Client: The target is a bacterial mRNA interferase of the RelE/StbE family, with this sequence: MAERKRLDFSISFRRAYQQLPAEIQAKVDKQLRLFKNNPGHPSLKIHPIRGTDGIWEAYVDIHYRFTFEIHKDWYLFRMVGTHDILKKEARR

The starting binder is a nanobody: QVQLVETGGGLVQPGGSLRLSCAASGFTFKLTNMGWARQVPGKGLEWVSRIYAKDDTDYQDSVKGRFTISRDNAKSTVYLQMNSLKPEDTAVYYCAKLDGGGSGEPDLWGQGTQVTVSS

Co-folded model of the target and the binder:
């Protein structure tokens, strides 16, 4: 059985999350629960962000995404927000 | 304001139990890793237990099976249930807010609560 990795959250993620509307926070919570149980769940729509060194993106809804890194024993969640904000994070 | 306030320390006989609480405010508690460390008299600060944002835990070997860390996200509170206490557990216990990044460096400490295990 594959070893489950811990989820860890950057300061930037935690600050951005706090600023989200409550309904979006609830969607993020649902997606994080799915991620913890099965990062391969199709509703997460996980894909690498082209042009970055090991940064991945997951789906929240039509407007919102979050980004993360994959480490040996843990995931680091980097940022959450609208597609435009995450695009600025990954590219300038 | 980011704050951590510990309560629940005291004097207890060997074999007894105590439950420490750490009330947190000023940050997104449910996404934050938390921990307990202790300052044993005459020794340095040592980690006791950590609880990660999604409830994974770890423990110092000397407390495994006796201590249980837990969290209540609705109350923004982390707990340390300490059973089968020994004189060697005598220390000031500190709650810590851990930075993200795996190993979890503390970025904020509480003021501490004294636990004394003595007959």
């Amino acid at each position: 059985m594959a070893e489950r990795k811990r989820l860890d959250f950057s300061i930037s993620f935690r600050r951005a999350y706090q600023q989200l509307p409550a309904e979006i926070q609830a969607k993020v919570d649902k997606q994080l629960r799915l991620f913890k149980n099965n990062p391969g769940h199709p509703s997460l729509k996980i894909h690498p962000i082209r042009g970055t060194d090991g940064i991945w993106e997951a789906y929240v809804d039509i407007h919102y995404r979050f980004t993360f890194e994959i480490h040996k024993d843990w995931y680091l969640f980097r940022m959450v927000g609208t597609h435009d904000i995450l695009k600025k994070e990954a590219r300038r | 304001q980011v704050q951590l306030v510990e309560t629940g320390g005291g004097l207890v006989q060997p074999g007894g139990s105590l439950r420490l609480s750490c009330a947190a405010s000023g940050f997104t508690f449910k996404l934050t890793n938390m921990g307990w460390a202790r300052q044993v008299p005459g020794k340095g600060l040592e980690w006791v237990s950590r609880i990660y944002a999604k409830d994974d835990t770890d423990y110092q070997d000397s407390v495994k099976g006796r201590f249980t860390i837990s969290r209540d996200n609705a109350k923004s509170t982390v707990y340390l249930q300490m059973n089968s206490l020994k004189p060697e557990d005598t220390a000031v216990y500190y709650c810590a807010k851990l930075d993200g990044g795996g190993s979890g460096e503390p970025d904020l400490w509480g003021q501490g609560t004294q636990v004394t295990v003595s007959s």

Where does it sit?

Consultant: It covers the target strand carrying R6, L7, D8 and F9, and helical residues including F13, R14, Y17, D29, L32 and K36. Binder CDR1 lies near target F9, R14 and Y17, CDR2 spans target R6 and K36, and the CDR3 backbone hydrogen-bonds to target D8. Numbering is sequential along each chain, not an antibody scheme. All structures and binding effects here are predictions, not measurements. Each step makes a substitution in the best design so far, called the reference.

Client: Binder Y52, in CDR2, rests against target R6. Would the Y52->P variant be preferred over the reference for engaging the target?

Consultant: No, the reference is predicted to bind better. The variant cannot be placed reliably, so its contacts are unknown. Proline restricts the backbone and lacks an amide hydrogen, which may distort the loop.

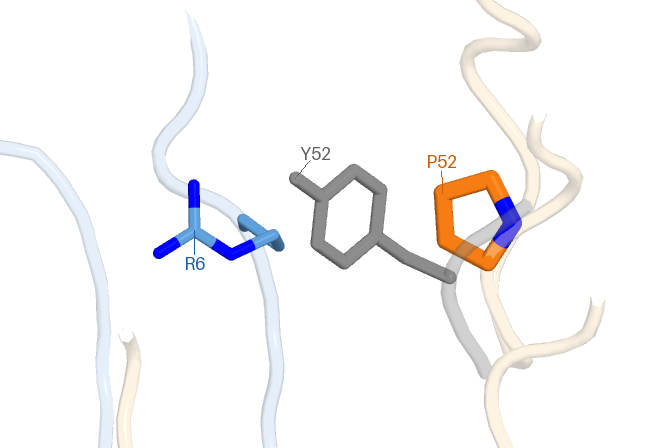
Y52->P beside target R6, with the old side chain gray, the new one orange and target residues blue. Each close-up shows one of several predicted models, with close polar atoms joined by dashes; the text counts only contacts that most of the models share.

Client: Binder L31, in CDR1, nestles among target F9, F13, R14 and Y17. L31->Y: keep or toss, binding-wise?

Consultant: Toss; predicted binding worsens. No trustworthy bound arrangement emerges, so I can only suggest that tyrosine is too bulky for this largely aromatic pocket.

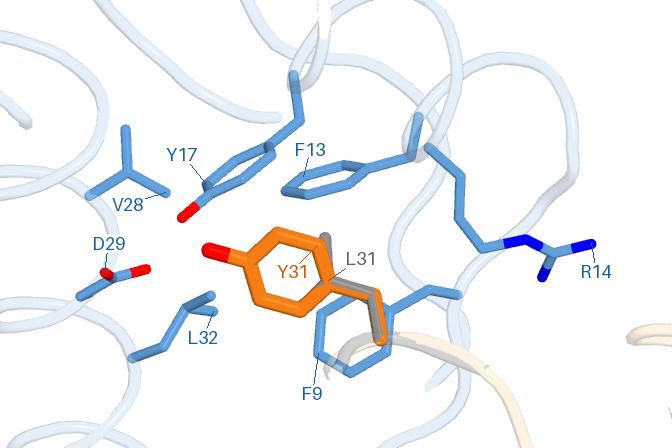
L31->Y laid onto the earlier design's pose, with target F9, F13, R14 and Y17.

Client: Binder K54, in CDR2, lies against target L7, F9, L32 and K36. Does the K54->Y variant lose affinity?

Consultant: No, it gains a great deal of predicted affinity and becomes the reference. Tyrosine keeps those contacts and adds target R33, although binder T28 loses its hydrogen bond to the target R14 backbone. The ring probably fills this hydrophobic patch better, while removing a positive charge near target R33 and K36.

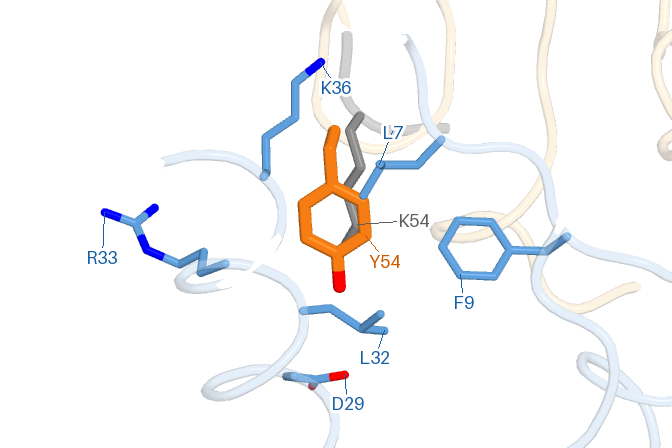
K54->Y among target L7, F9, L32, R33 and K36.

Client: Binder D56, also in CDR2, touches target R6 and forms a salt bridge with target K36. How does D56->Y affect affinity?

Consultant: Predicted affinity decreases. Tyrosine lies along target R4, K5 and R6, and binder Y54 gains a backbone hydrogen bond to target K36. These apparently fail to repay the lost salt bridge on such a basic surface.

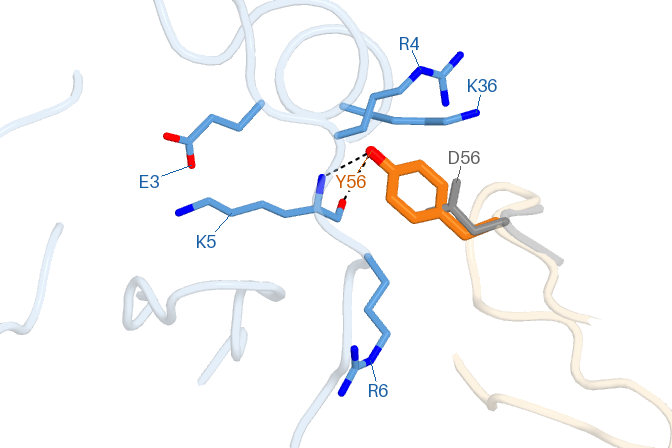
D56->Y with target R4, K5, R6 and K36.

Client: Binder Y54 contacts target L7, F9, L32, R33 and K36. Does Y54->L enhance binding?

Consultant: No, it reduces modelled binding. Leucine misses target F9, and binder D56 leaves target R6. Hydrogen bonds appear from the leucine backbone to target K36 and from binder T32 to target R14, but a broad ring seems to be worth more.

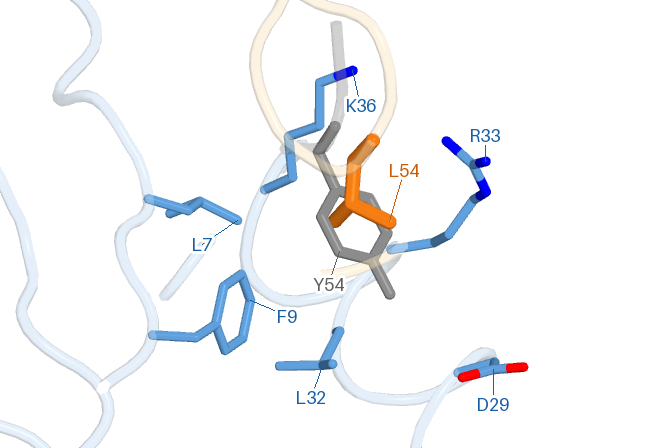
Y54->L among target L7, F9, L32, R33 and K36.

Client: Binder D99, in CDR3, has no consistent contact with the target. Would D99->R be preferred over the reference?

Consultant: Yes, it is predicted to bind better and is carried forward. Its backbone hydrogen-bonds to target R14, and binder G101 gains a backbone-to-backbone hydrogen bond with target F9. Since these are main-chain contacts, the substitution may help by changing how CDR3 settles against the strand.

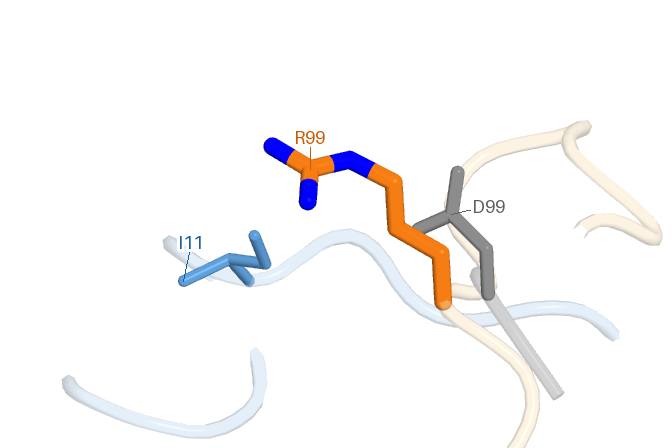
D99->R with target I11.

Client: Binder G101 uses its backbone to hydrogen-bond with target D8 and F9. G101->Q: keep or toss?

Consultant: Toss; computed binding worsens. Glutamine retains the bond to target D8 and reaches target S10 and L76, but the backbone pairing with F9 disappears. Binder R99 also loses its bond to target R14, and binder T28 leaves target Y17. Glycine probably permits a close approach that glutamine disturbs.

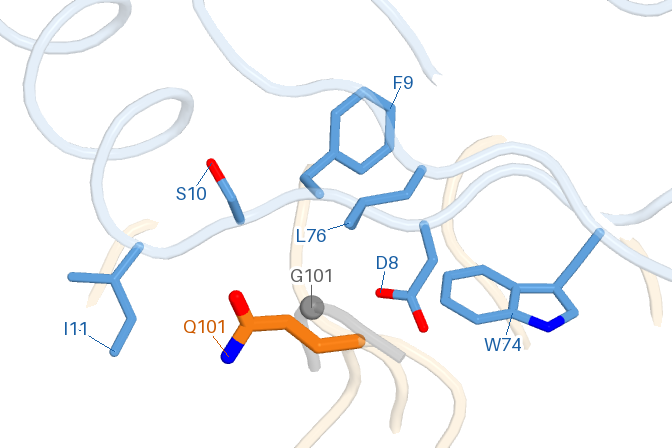
G101->Q with target D8, F9, S10 and L76.

Client: Binder T32, in CDR1, only grazes target R14 in the reference. What does T32->I do to affinity?

Consultant: Predicted affinity falls sharply. Isoleucine presses against target R14, and contacts shift in CDR2: binder Y54 gains hydrogen bonds to target D29 and K36 but leaves L7, while binder D56 leaves target R6. Replacing a small polar side chain with a larger hydrophobic one may push the binder out of its seat.

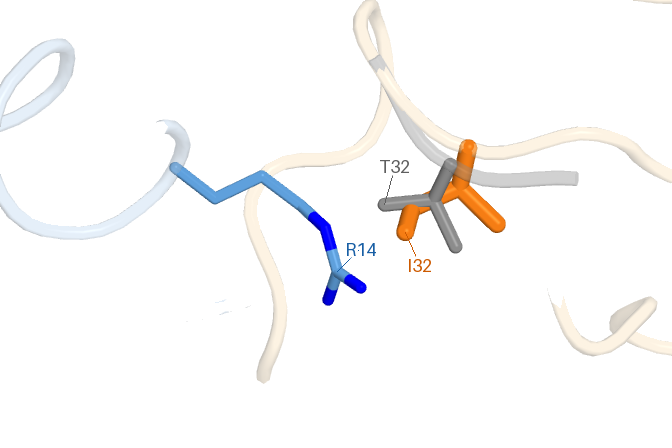
T32->I beside target R14.

Client: Binder G104, in CDR3, makes no lasting target contact. Does G104->D enhance binding?

Consultant: Yes, it enhances predicted binding, and this variant becomes the reference. Aspartate makes no lasting contact either, so the contacts do not explain the gain. Loop conformation or longer-range electrostatics could contribute.

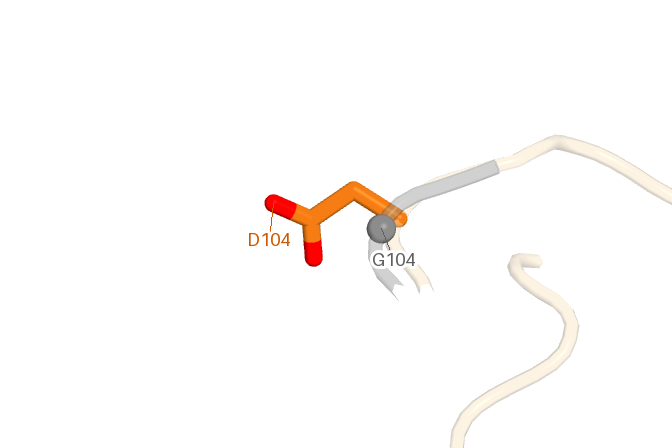
G104->D, with no target residue close enough to be drawn.

Client: Back to binder Y54, set against target L7, F9, L32, R33 and K36. Would Y54->F be preferred over the reference?

Consultant: No; neither is predicted to bind appreciably better, so tyrosine stays. Phenylalanine touches the same residues, suggesting that the ring does the work and the hydroxyl is dispensable.

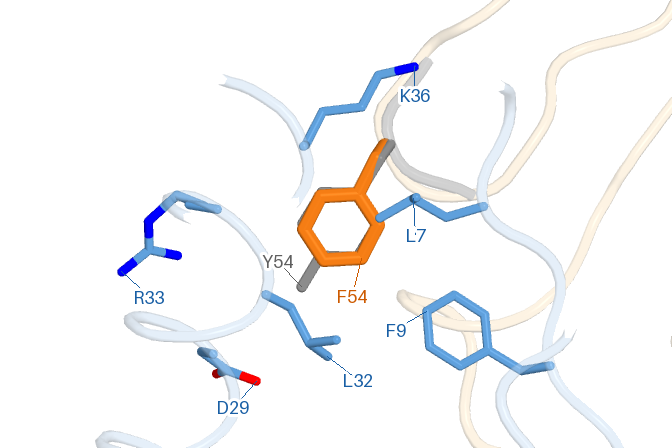
Y54->F among target L7, F9, L32, R33 and K36.

Client: Binder L31 still sits among target F9, F13, R14 and Y17. L31->F: keep or toss?

Consultant: Toss; modelled binding worsens. Phenylalanine keeps those neighbours and reaches target L32, but binder T28 loses contact with target Y17. The pocket seems to fit leucine's shape, and making room for a ring may displace the adjoining loop.

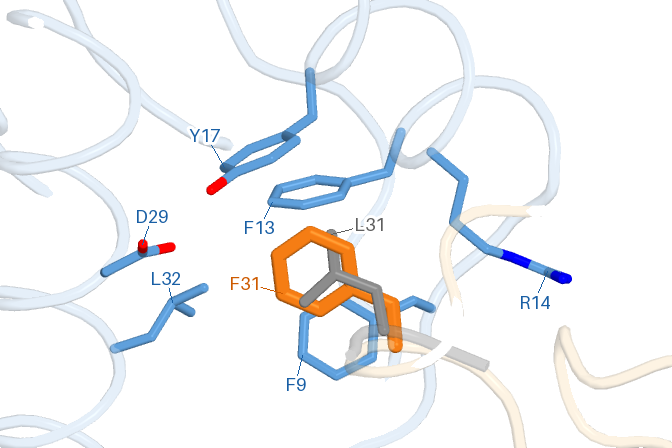
L31->F among target F9, F13, R14, Y17 and L32.

Client: Binder Y52 leans on target R6. Does the Y52->S variant lose affinity?

Consultant: No, predicted affinity is about the same, and the reference stands. Serine still touches target R6. The ring therefore looks unnecessary here, which fits the idea that proline's problem lies in the backbone.

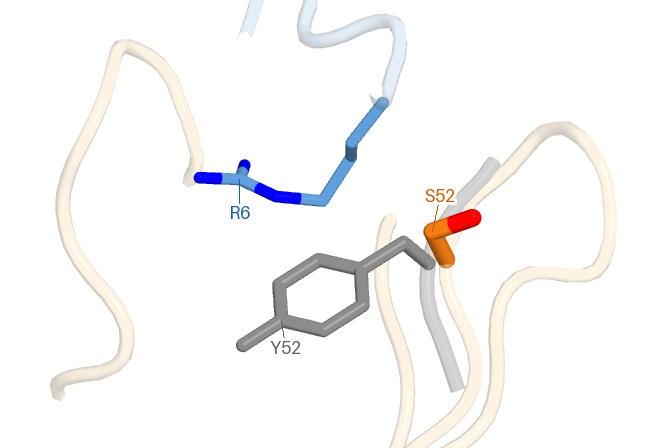
Y52->S beside target R6.

Client: Evaluate L31->I, replacing the binder leucine that meets target F9, F13, R14 and Y17.

Consultant: Computed affinity decreases greatly. Isoleucine touches the same residues, and binder D56 loses target R6, which hardly explains so large a drop. Isoleucine matches leucine in size but branches nearer the backbone, so exact shape probably matters as well as bulk.

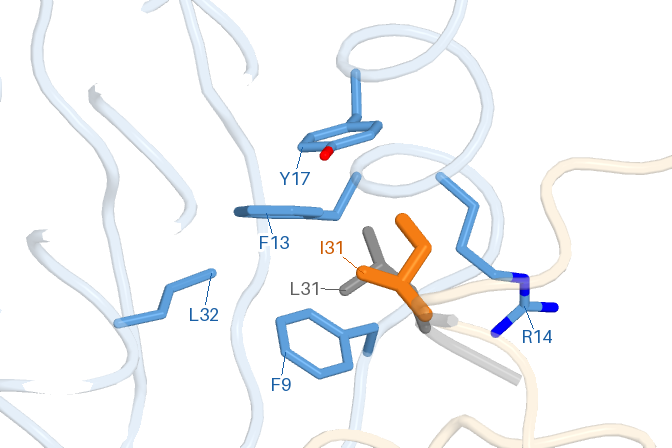
L31->I among target F9, F13, R14 and Y17.

Client: Binder G100, in CDR3, just brushes target D8, F9 and R14. Does G100->I enhance binding?

Consultant: No, it strongly reduces predicted binding. Isoleucine rests on target R14, and new hydrogen bonds form elsewhere with target R14 and D29. However, binder N33 loses its hydrogen bond to target D8, binder T28 leaves target Y17, and binder Y54 leaves target L7. A bulky side chain here probably acts as a wedge.

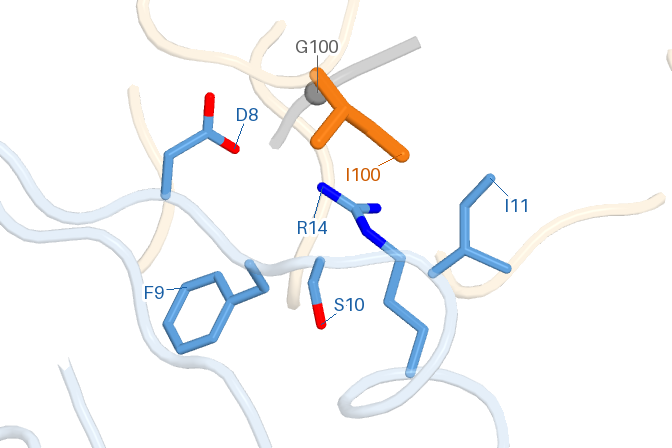
G100->I with target D8, F9, S10, I11 and R14.

Client: Binder D55, in CDR2, has no stable contact with the target. Would D55->G be preferred over the reference?

Consultant: No; the two are expected to bind about equally, so aspartate stays. Glycine does not engage the target either. Unlike its neighbour D56, this acidic binder residue seems to contribute little.

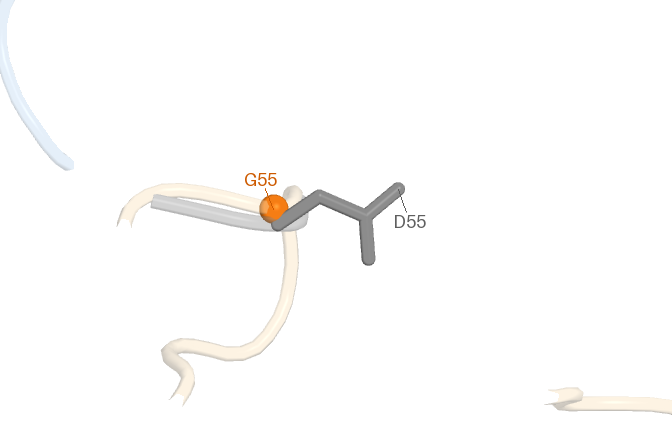
D55->G, with no target residue close enough to be drawn.

Client: With R99 and D104 in the binder, its Y54 still meets target L7, F9, L32, R33 and K36. Y54->L in this setting: keep or toss?

Consultant: Toss; predicted binding worsens again. In this step leucine reaches all the same residues, including target F9, so missing F9 is unlikely to be the whole explanation. Binder D56 loses target R6 both times. A ring may both cover the patch more fully and help position CDR2.

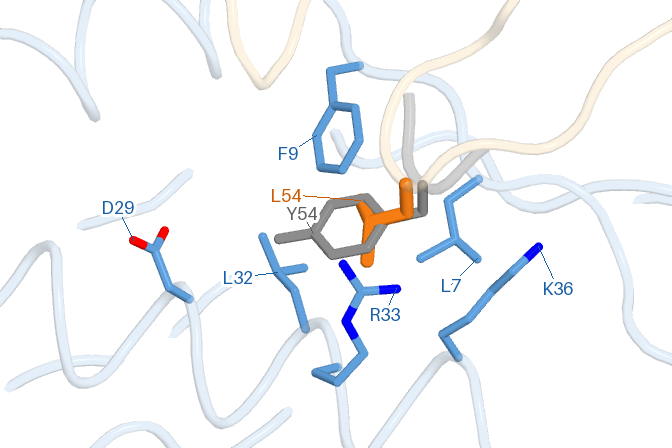
Y54->L with target L7, F9, L32, R33 and K36.

Client: Which design comes out best overall?

Consultant: The one carrying K54->Y, D99->R and G104->D. It is predicted to bind far better than the start, and its interface is modelled with confidence. Its sequence is: QVQLVETGGGLVQPGGSLRLSCAASGFTFKLTNMGWARQVPGKGLEWVSRIYAYDDTDYQDSVKGRFTISRDNAKSTVYLQMNSLKPEDTAVYYCAKLRGGGSDEPDLWGQGTQVTVSS

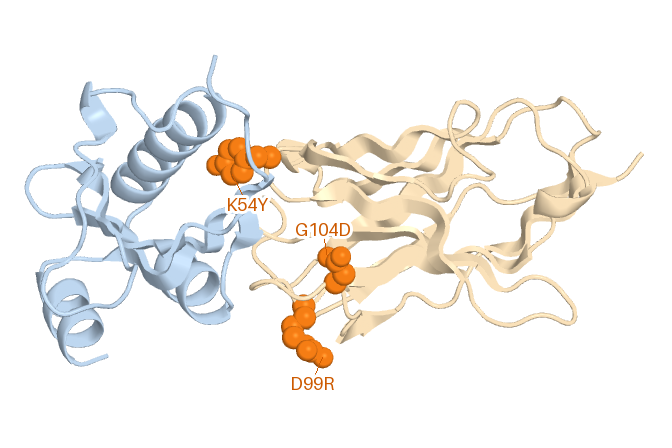
The whole final complex, with the target pale blue, the binder pale orange and side chains that differ from the start as orange spheres.

Client: So what does this target want from a binder?

Consultant: The predictions favor well-fitted hydrophobic side chains around target F9: leucine at binder position 31 and an aromatic ring, tyrosine or phenylalanine, at 54. They favor binder D56 opposite target K36, a small polar threonine at 32, and glycines at 100 and 101, where CDR3 approaches the target strand. Binder R99 and D104 also help, probably indirectly. The final model pairs binder K30 with target D29 and binder N33 with target D8, though no step tests those positions.

In the binder, the predictions argue against rings or isoleucine at 31, isoleucine at 32, proline at 52, lysine or leucine at 54, tyrosine at 56, and bulk at 100 or 101. Serine at 52 and glycine at 55 are tolerated. Added contacts tend not to improve predicted binding when they disturb the existing fit.